# Recognition of a DUF6916 protein by a helical minibinder

The starting design was an 87-residue helical minibinder set against a DUF6916 domain-containing protein from Comamonadaceae. Every structure and binding outcome described here was computed, and nothing was measured.

Target sequence: MTVELKRQDFMADAVAGLAFELPDGGRLALAVAELRDLPPISSRKEPFAVVLQGPANPAYAQGIVPLLHPVHGRCDVFAVPIARDAQKTLYELIFN

Starting binder: MREAEPPTREEIREFRRELRRIIRRSISEKYRREFLRALDSISDEELEEAARVAKEVLRYARENDIAEKVIEDFLLNILYRLLLARR

Modelled complex:
Amino acid sequence: MTVELKRQDFMADAVAGLAFELPDGGRLALAVAELRDLPPISSRKEPFAVVLQGPANPAYAQGIVPLLHPVHGRCDVFAVPIARDAQKTLYELIFN
Amino acid sequence: MREAEPPTREEIREFRRELRRIIRRSISEKYRREFLRALDSISDEELEEAARVAKEVLRYARENDIAEKVIEDFLLNILYRLLLARR
Repeated sequence: MTVELKRQDFMADAVAGLAFELPDGGRLALAVAELRDLPPISSRKEPFAVVLQGPANPAYAQGIVPLLHPVHGRCDVFAVPIARDAQKTLYELIFN
Repeated sequence: MREAEPPTREEIREFRRELRRIIRRSISEKYRREFLRALDSISDEELEEAARVAKEVLRYARENDIAEKVIEDFLLNILYRLLLARR
């Protein structure tokens, strides 16, 4: 099962219920905070980045994490925590 | 919480080789020479932390049958952070 997420999969109405799956099967709710186009440096077309906002805790460290997408189901993605404060953790995902 | 093991010198060399392979395979021909040159300017010490992260992530990916495209995105992400962060 190979699903390639597209930029449109992170646009406003497509992301209701977006979450990371926790190791115990729970859900870590996410919202899209930012969506950016990236320059086409790789041979793949239309690269993009998305910044996802989740709660301050619990938080994933950098790594491959399961994303629960309302349309595509469980998708493995590479996520990097880029900022956090008392109320939120932000994760950057880059798709090439 | 268990600390990740530091990579050996051979593991850092393997990681550099993996990055070269990704550049040749996935970076467009227009930018390929510049990326290879930039990678060659990065010392093994500067690669060490990225290699440590990659070792852990790639082991996880193998054990969990992670799709090749996700692994490629991970390696490209690491490459961009190494090369663009050094501007």

Binder helix 4 lay across the target's strands, with V70, F74 and N77 covering a hydrophobic patch around target I64 and F78. The same helix hydrogen-bonded to the target's terminal N96 and formed a salt bridge from R81 to target E92. Binder V57, Y60 and I66 also gathered around I64, while binder I27, Y31 and F35 cradled I41 in a target loop.

## F74M

The substitution F74M, in helix 4, was predicted to stabilize the complex, and this mutant became the current lead. Methionine rested against target F78 as phenylalanine had, and binder Y80 gained a hydrogen bond to target N96. A flexible side chain may have fitted the aromatic surface more easily than a rigid ring.

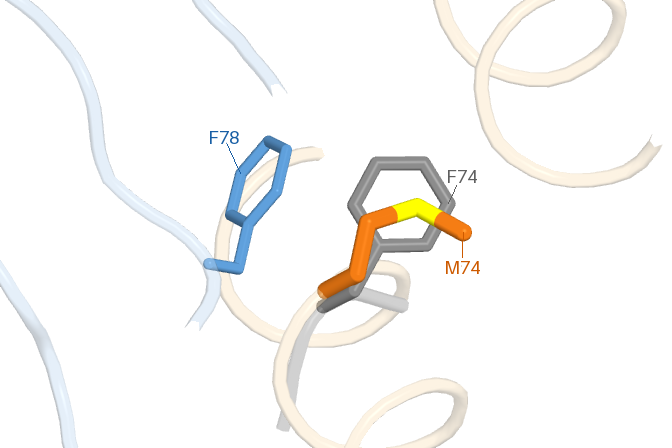
F74M beside target F78, with the old side chain in gray, the new one in orange and the target residue in blue. In every panel, a dashed line is a polar contact in that particular model; some don't hold up in repeat predictions, and the text doesn't count them.

## K69A/Y80T

Combining K69A and Y80T in helix 4 was expected to hurt, and the pair was dropped. In the lead, both residues hydrogen-bonded to target N96, and Y80 also lay against target I94. The mutant could not be placed reliably. Losing those interactions may have outweighed any relief of repulsion between K69 and target R44.

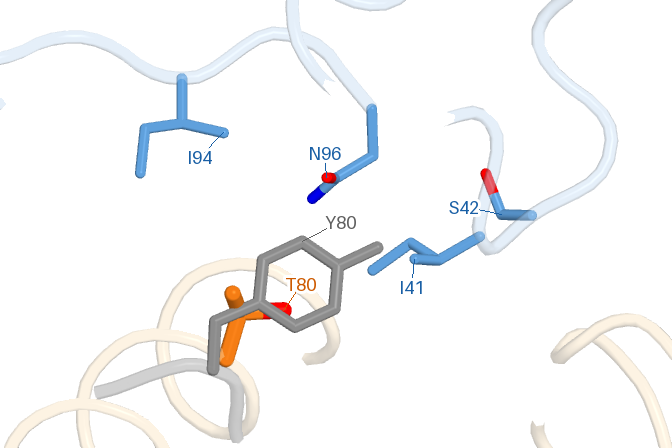
Y80T with target I41, S42, I94 and N96.

## F35Y

F35Y, in helix 2, left predicted stability essentially unchanged and was not kept. Either ring leaned on target I41, suggesting that the added hydroxyl neither disturbed this contact nor found a useful partner.

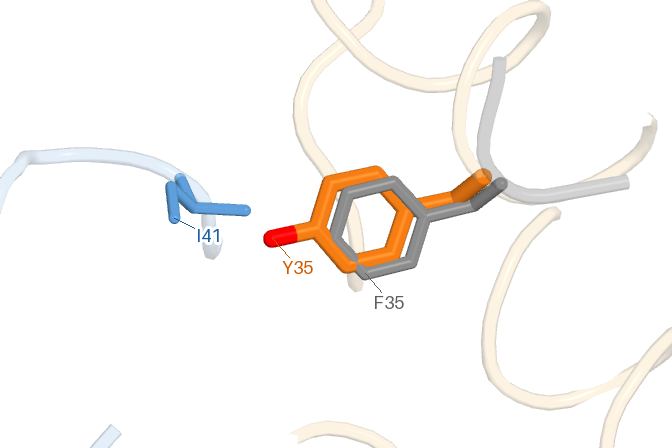
F35Y next to target I41.

## K69E/R81K

The helix 4 mutant K69E/R81K was predicted to destabilize the complex severely, so the lead stood. K69 had bonded to the backbone of target N96, while R81 had touched target V80 and paired with E92. Glutamate cannot donate lysine's hydrogen bond, and lysine has less reach than arginine. With no dependable model of the mutant, neither explanation could be singled out.

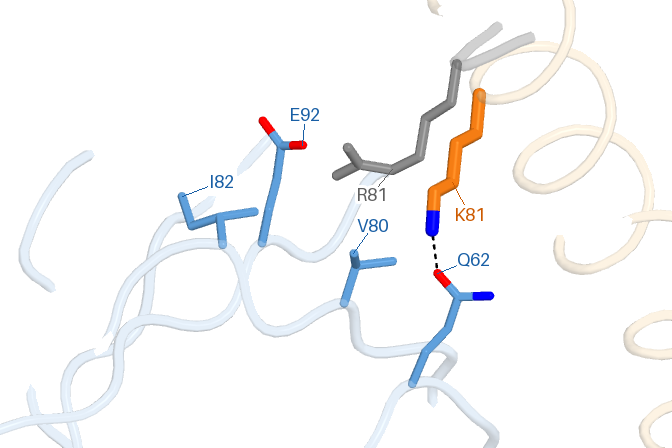
R81K among target Q62, V80, I82 and E92.

## I27V/V70K

I27V/V70K was expected to hurt and was set aside. Binder loop residue I27 had contacted target I41, and V70 had nestled against target I64, D76 and V77. The mutant's placement was uncertain. Burying a lysine in a largely nonpolar site could be costly even near D76, although the shorter side chain at 27 may also have contributed.

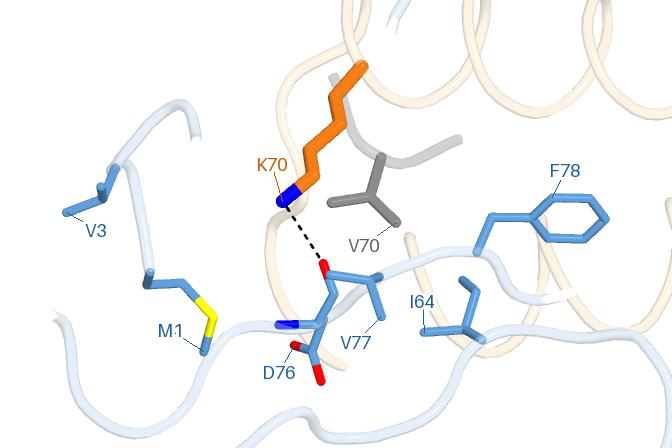
V70K with nearby target residues, including I64, D76, V77 and F78.

## I66H/M74I

Together, I66H and M74I were predicted to destabilize the complex, and neither was retained. In the loop before helix 4, histidine gained a hydrogen bond to target D76 but gave up isoleucine's contact with target I64. I74 reached both I64 and F78, yet binder V70 lost its hold on I64 and D76. The new polar contact apparently did not repay the disturbed packing.

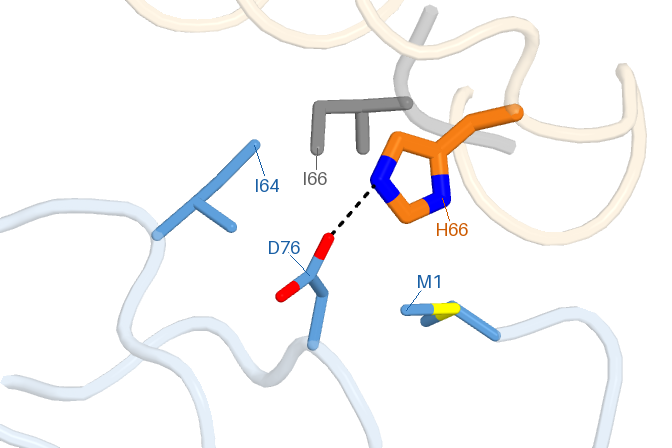
I66H near target M1, I64 and D76.

## A61L/R81G

A61L/R81G was expected to hurt badly, leaving the lead in place. A61, in helix 3, had only grazed target I64, whereas R81 had engaged target V80 and E92. No reliable arrangement emerged for the mutant. Glycine would remove the salt bridge and might loosen helix 4, while leucine might crowd a space suited to alanine.

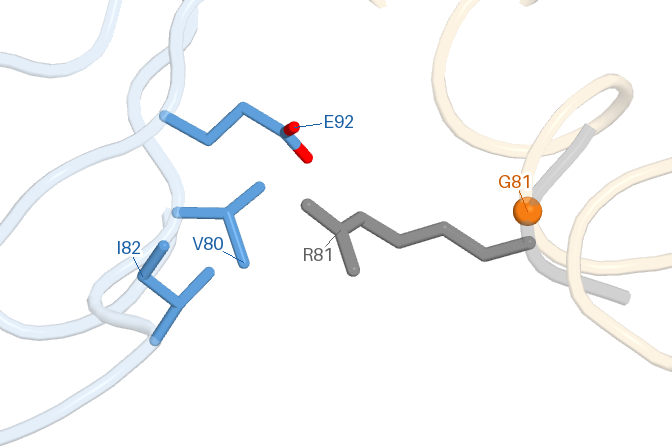
R81G opposite target V80, I82 and E92.

## V70A

On its own, V70A was predicted to destabilize the complex and was discarded. Valine had fitted against target I64, D76 and V77, but alanine merely brushed target T2. Some contacts formed elsewhere, although binder K69 and D73 lost their bonds to the target N96 backbone. Valine's nonpolar bulk therefore seemed to help seat helix 4.

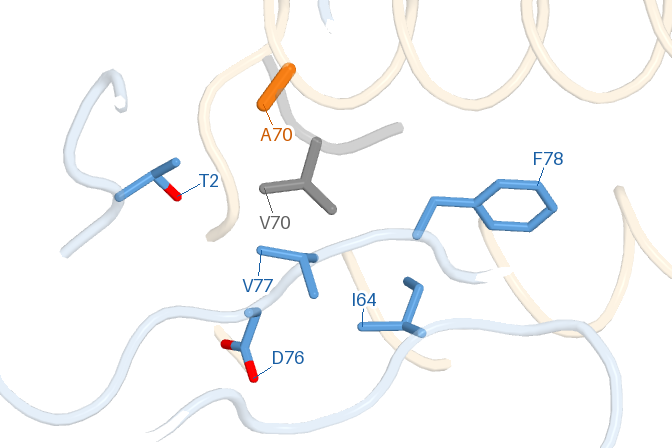
V70A with target T2, I64, D76, V77 and F78.

## D73N/N77Y

The helix 4 pair D73N/N77Y was expected to help, and it became the current lead. N73 preserved aspartate's hydrogen bond to the target N96 backbone. Y77 kept asparagine's contacts with target F78 and I94, extended to V80 and hydrogen-bonded to E92, while binder R81 let go of V80 and E92. A ring with a polar tip plausibly suited this hydrophobic surface and its acidic edge, though removing the charge at 73 may also have mattered.

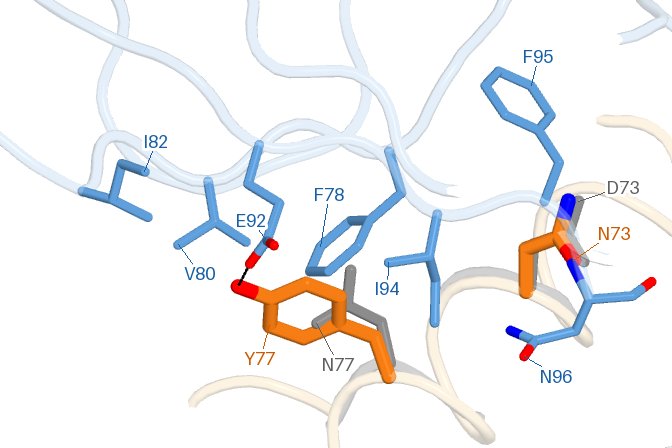
D73N/N77Y with target residues including F78, V80, E92, I94 and N96.

## S28K

S28K, in the loop after helix 1, made no appreciable difference to predicted stability, and the lead was unchanged. Lysine maintained the main-chain bond with target I41, added a bond to the P40 backbone and lay along I41 and S42. These gains may have been offset as binder K69 and Y80 lost their hydrogen bonds to target N96.

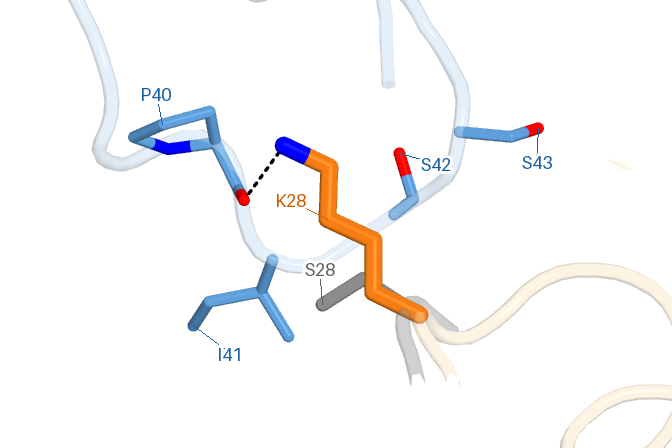
S28K alongside target P40, I41, S42 and S43.

## L76F/I78R

L76F/I78R, in helix 4, was predicted to stabilize the complex and was carried forward. Leucine had touched only target N96, whereas phenylalanine also reached I41, P47 and I94, bridging the target's loop and strand. I78 had lacked a steady partner, but arginine hydrogen-bonded to target Q62. Either substitution could have supplied the benefit, which came despite binder Y80 losing contact with N96.

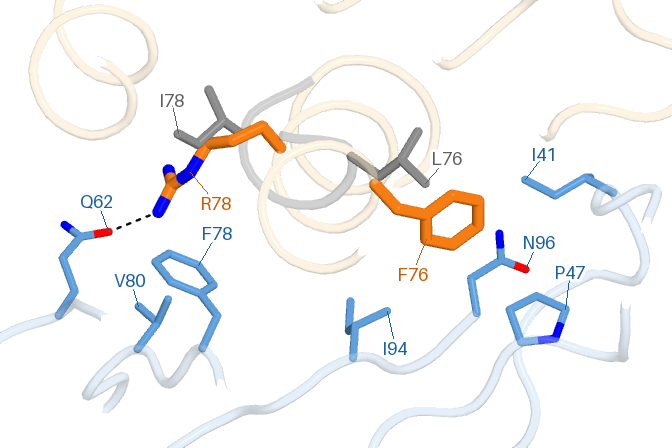
L76F/I78R with target residues including I41, P47, Q62, I94 and N96.

## S26R/F76V

A large destabilization was predicted for S26R/F76V, which was not adopted. In helix 1, R26 kept serine's backbone bonds to target S43 and reached N96, but brought its positive charge close to target R44. V76 retained only the N96 contact, giving up target I41, P47 and I94. Repulsion and lost hydrophobic coverage were both plausible causes.

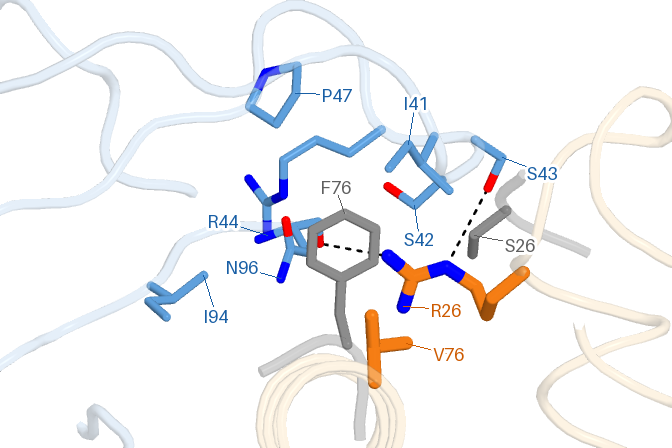
S26R/F76V with target residues including I41, S43, R44, P47 and N96.

## Y77V

The single substitution Y77V was expected to hurt greatly, so tyrosine stayed. Valine still met target F78 and I94 but fell short of V80 and E92, and binder helix 1 lost backbone bonds to target S42 and S43. Asparagine had shown the same limited reach, supporting the inference that tyrosine's length and hydroxyl were valuable here.

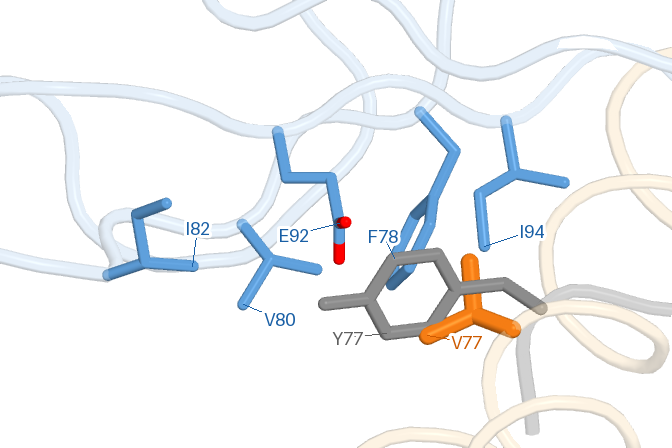
Y77V facing target F78, V80, I82, E92 and I94.

## S26K/S28K

Introducing S26K and S28K together was expected to help, and the mutant became the current lead. K26 gave up serine's backbone bonds to target S42 and S43 and only skimmed that loop. K28 again bonded to the target P40 and I41 backbones, and binder Y80 gained a bond to the backbone of target P39. The grip seemed to shift along the loop. Because S28K had been neutral in an earlier lead, the gain could have depended on K26, on the intervening L76F/I78R, or on both.

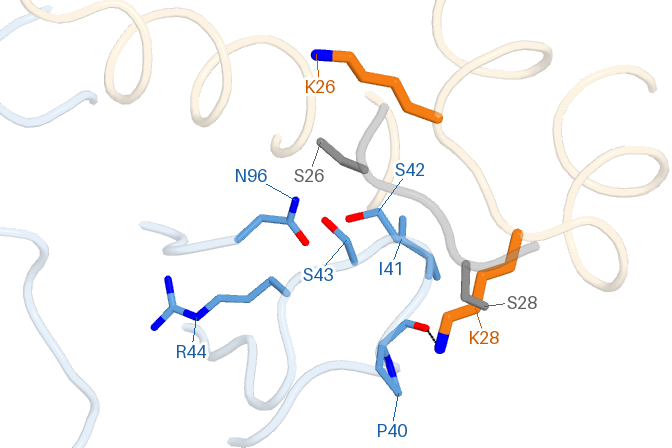
S26K/S28K beside target P40 through R44 and N96.

## I22F

I22F, in helix 1, was predicted to destabilize the complex and was left out. Neither side chain touched the target consistently, so direct contacts did not explain the result. Binder F76 lost target S42 and binder Y80 lost target P39, perhaps because the larger ring altered packing within the binder.

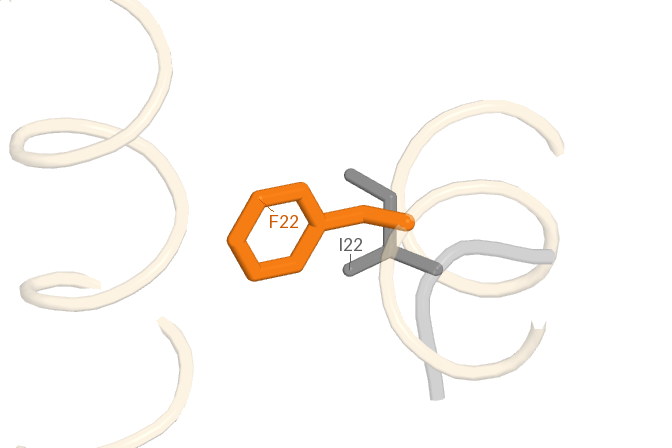
I22F, with no target residue close enough to be drawn.

## K69S

Shortening a helix 4 side chain through K69S was expected to hurt, and lysine was retained. Serine had no lasting target contact to replace lysine's bond to the N96 backbone. Binder V53 and V57 also left target F78, and binder F76 left target I41. Since the same bond had vanished without net penalty in S28K, this wider loosening may have shared the blame.

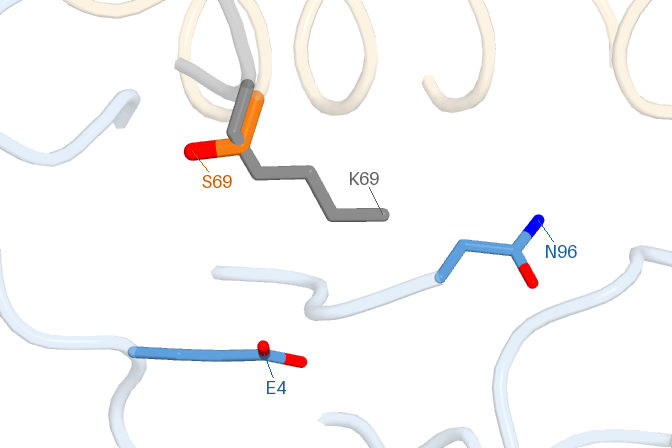
K69S with target E4 and N96.

## The final design

The best design carried S26K/S28K/D73N/F74M/L76F/N77Y/I78R. It was predicted to form a far more stable complex than the starting design, with a confidently modelled interface.

Final binder: MREAEPPTREEIREFRRELRRIIRRKIKEKYRREFLRALDSISDEELEEAARVAKEVLRYARENDIAEKVIENMLFYRLYRLLLARR

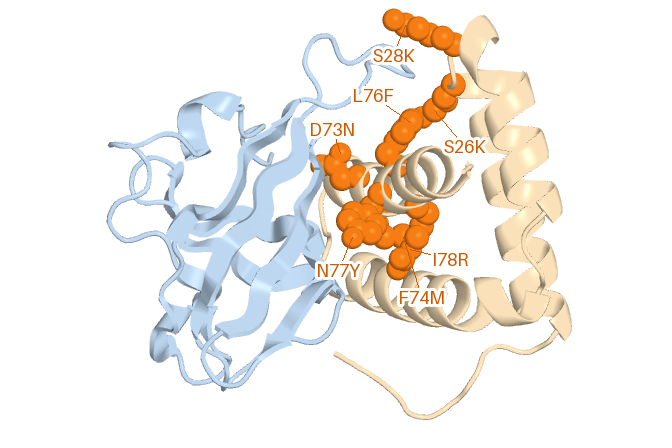
The whole final complex, with the target in pale blue, the binder in pale orange and side chains that differ from the start as orange spheres.

## What the target wants from a binder

On the target's strands, the predictions favored nonpolar coverage of I64 and F78 by binder V57, I66, V70 and a flexible M74. They strongly preferred tyrosine to valine at binder position 77, where the ring spanned target F78, V80 and I94 and the hydroxyl reached E92.

Around target I41, the favored designs placed hydrophobic binder residues at 27, 31, 35 and 76, with either phenylalanine or tyrosine acceptable at 35. Binder K69, N73 and Y80 supplied hydrogen bonds to target N96, R78 to target Q62, and K28 to the target's loop backbone. The gains involving K26, K28, N73, F76 and R78 appeared only in paired substitutions.

The predictions disfavored shrinking binder positions 69, 70 or 77, and placing phenylalanine at 22. Paired substitutions argued more tentatively against a charge at 70, histidine at 66, small side chains at 76 or 80, arginine at 26 beside target R44, and removing R81 while it was the partner of target E92.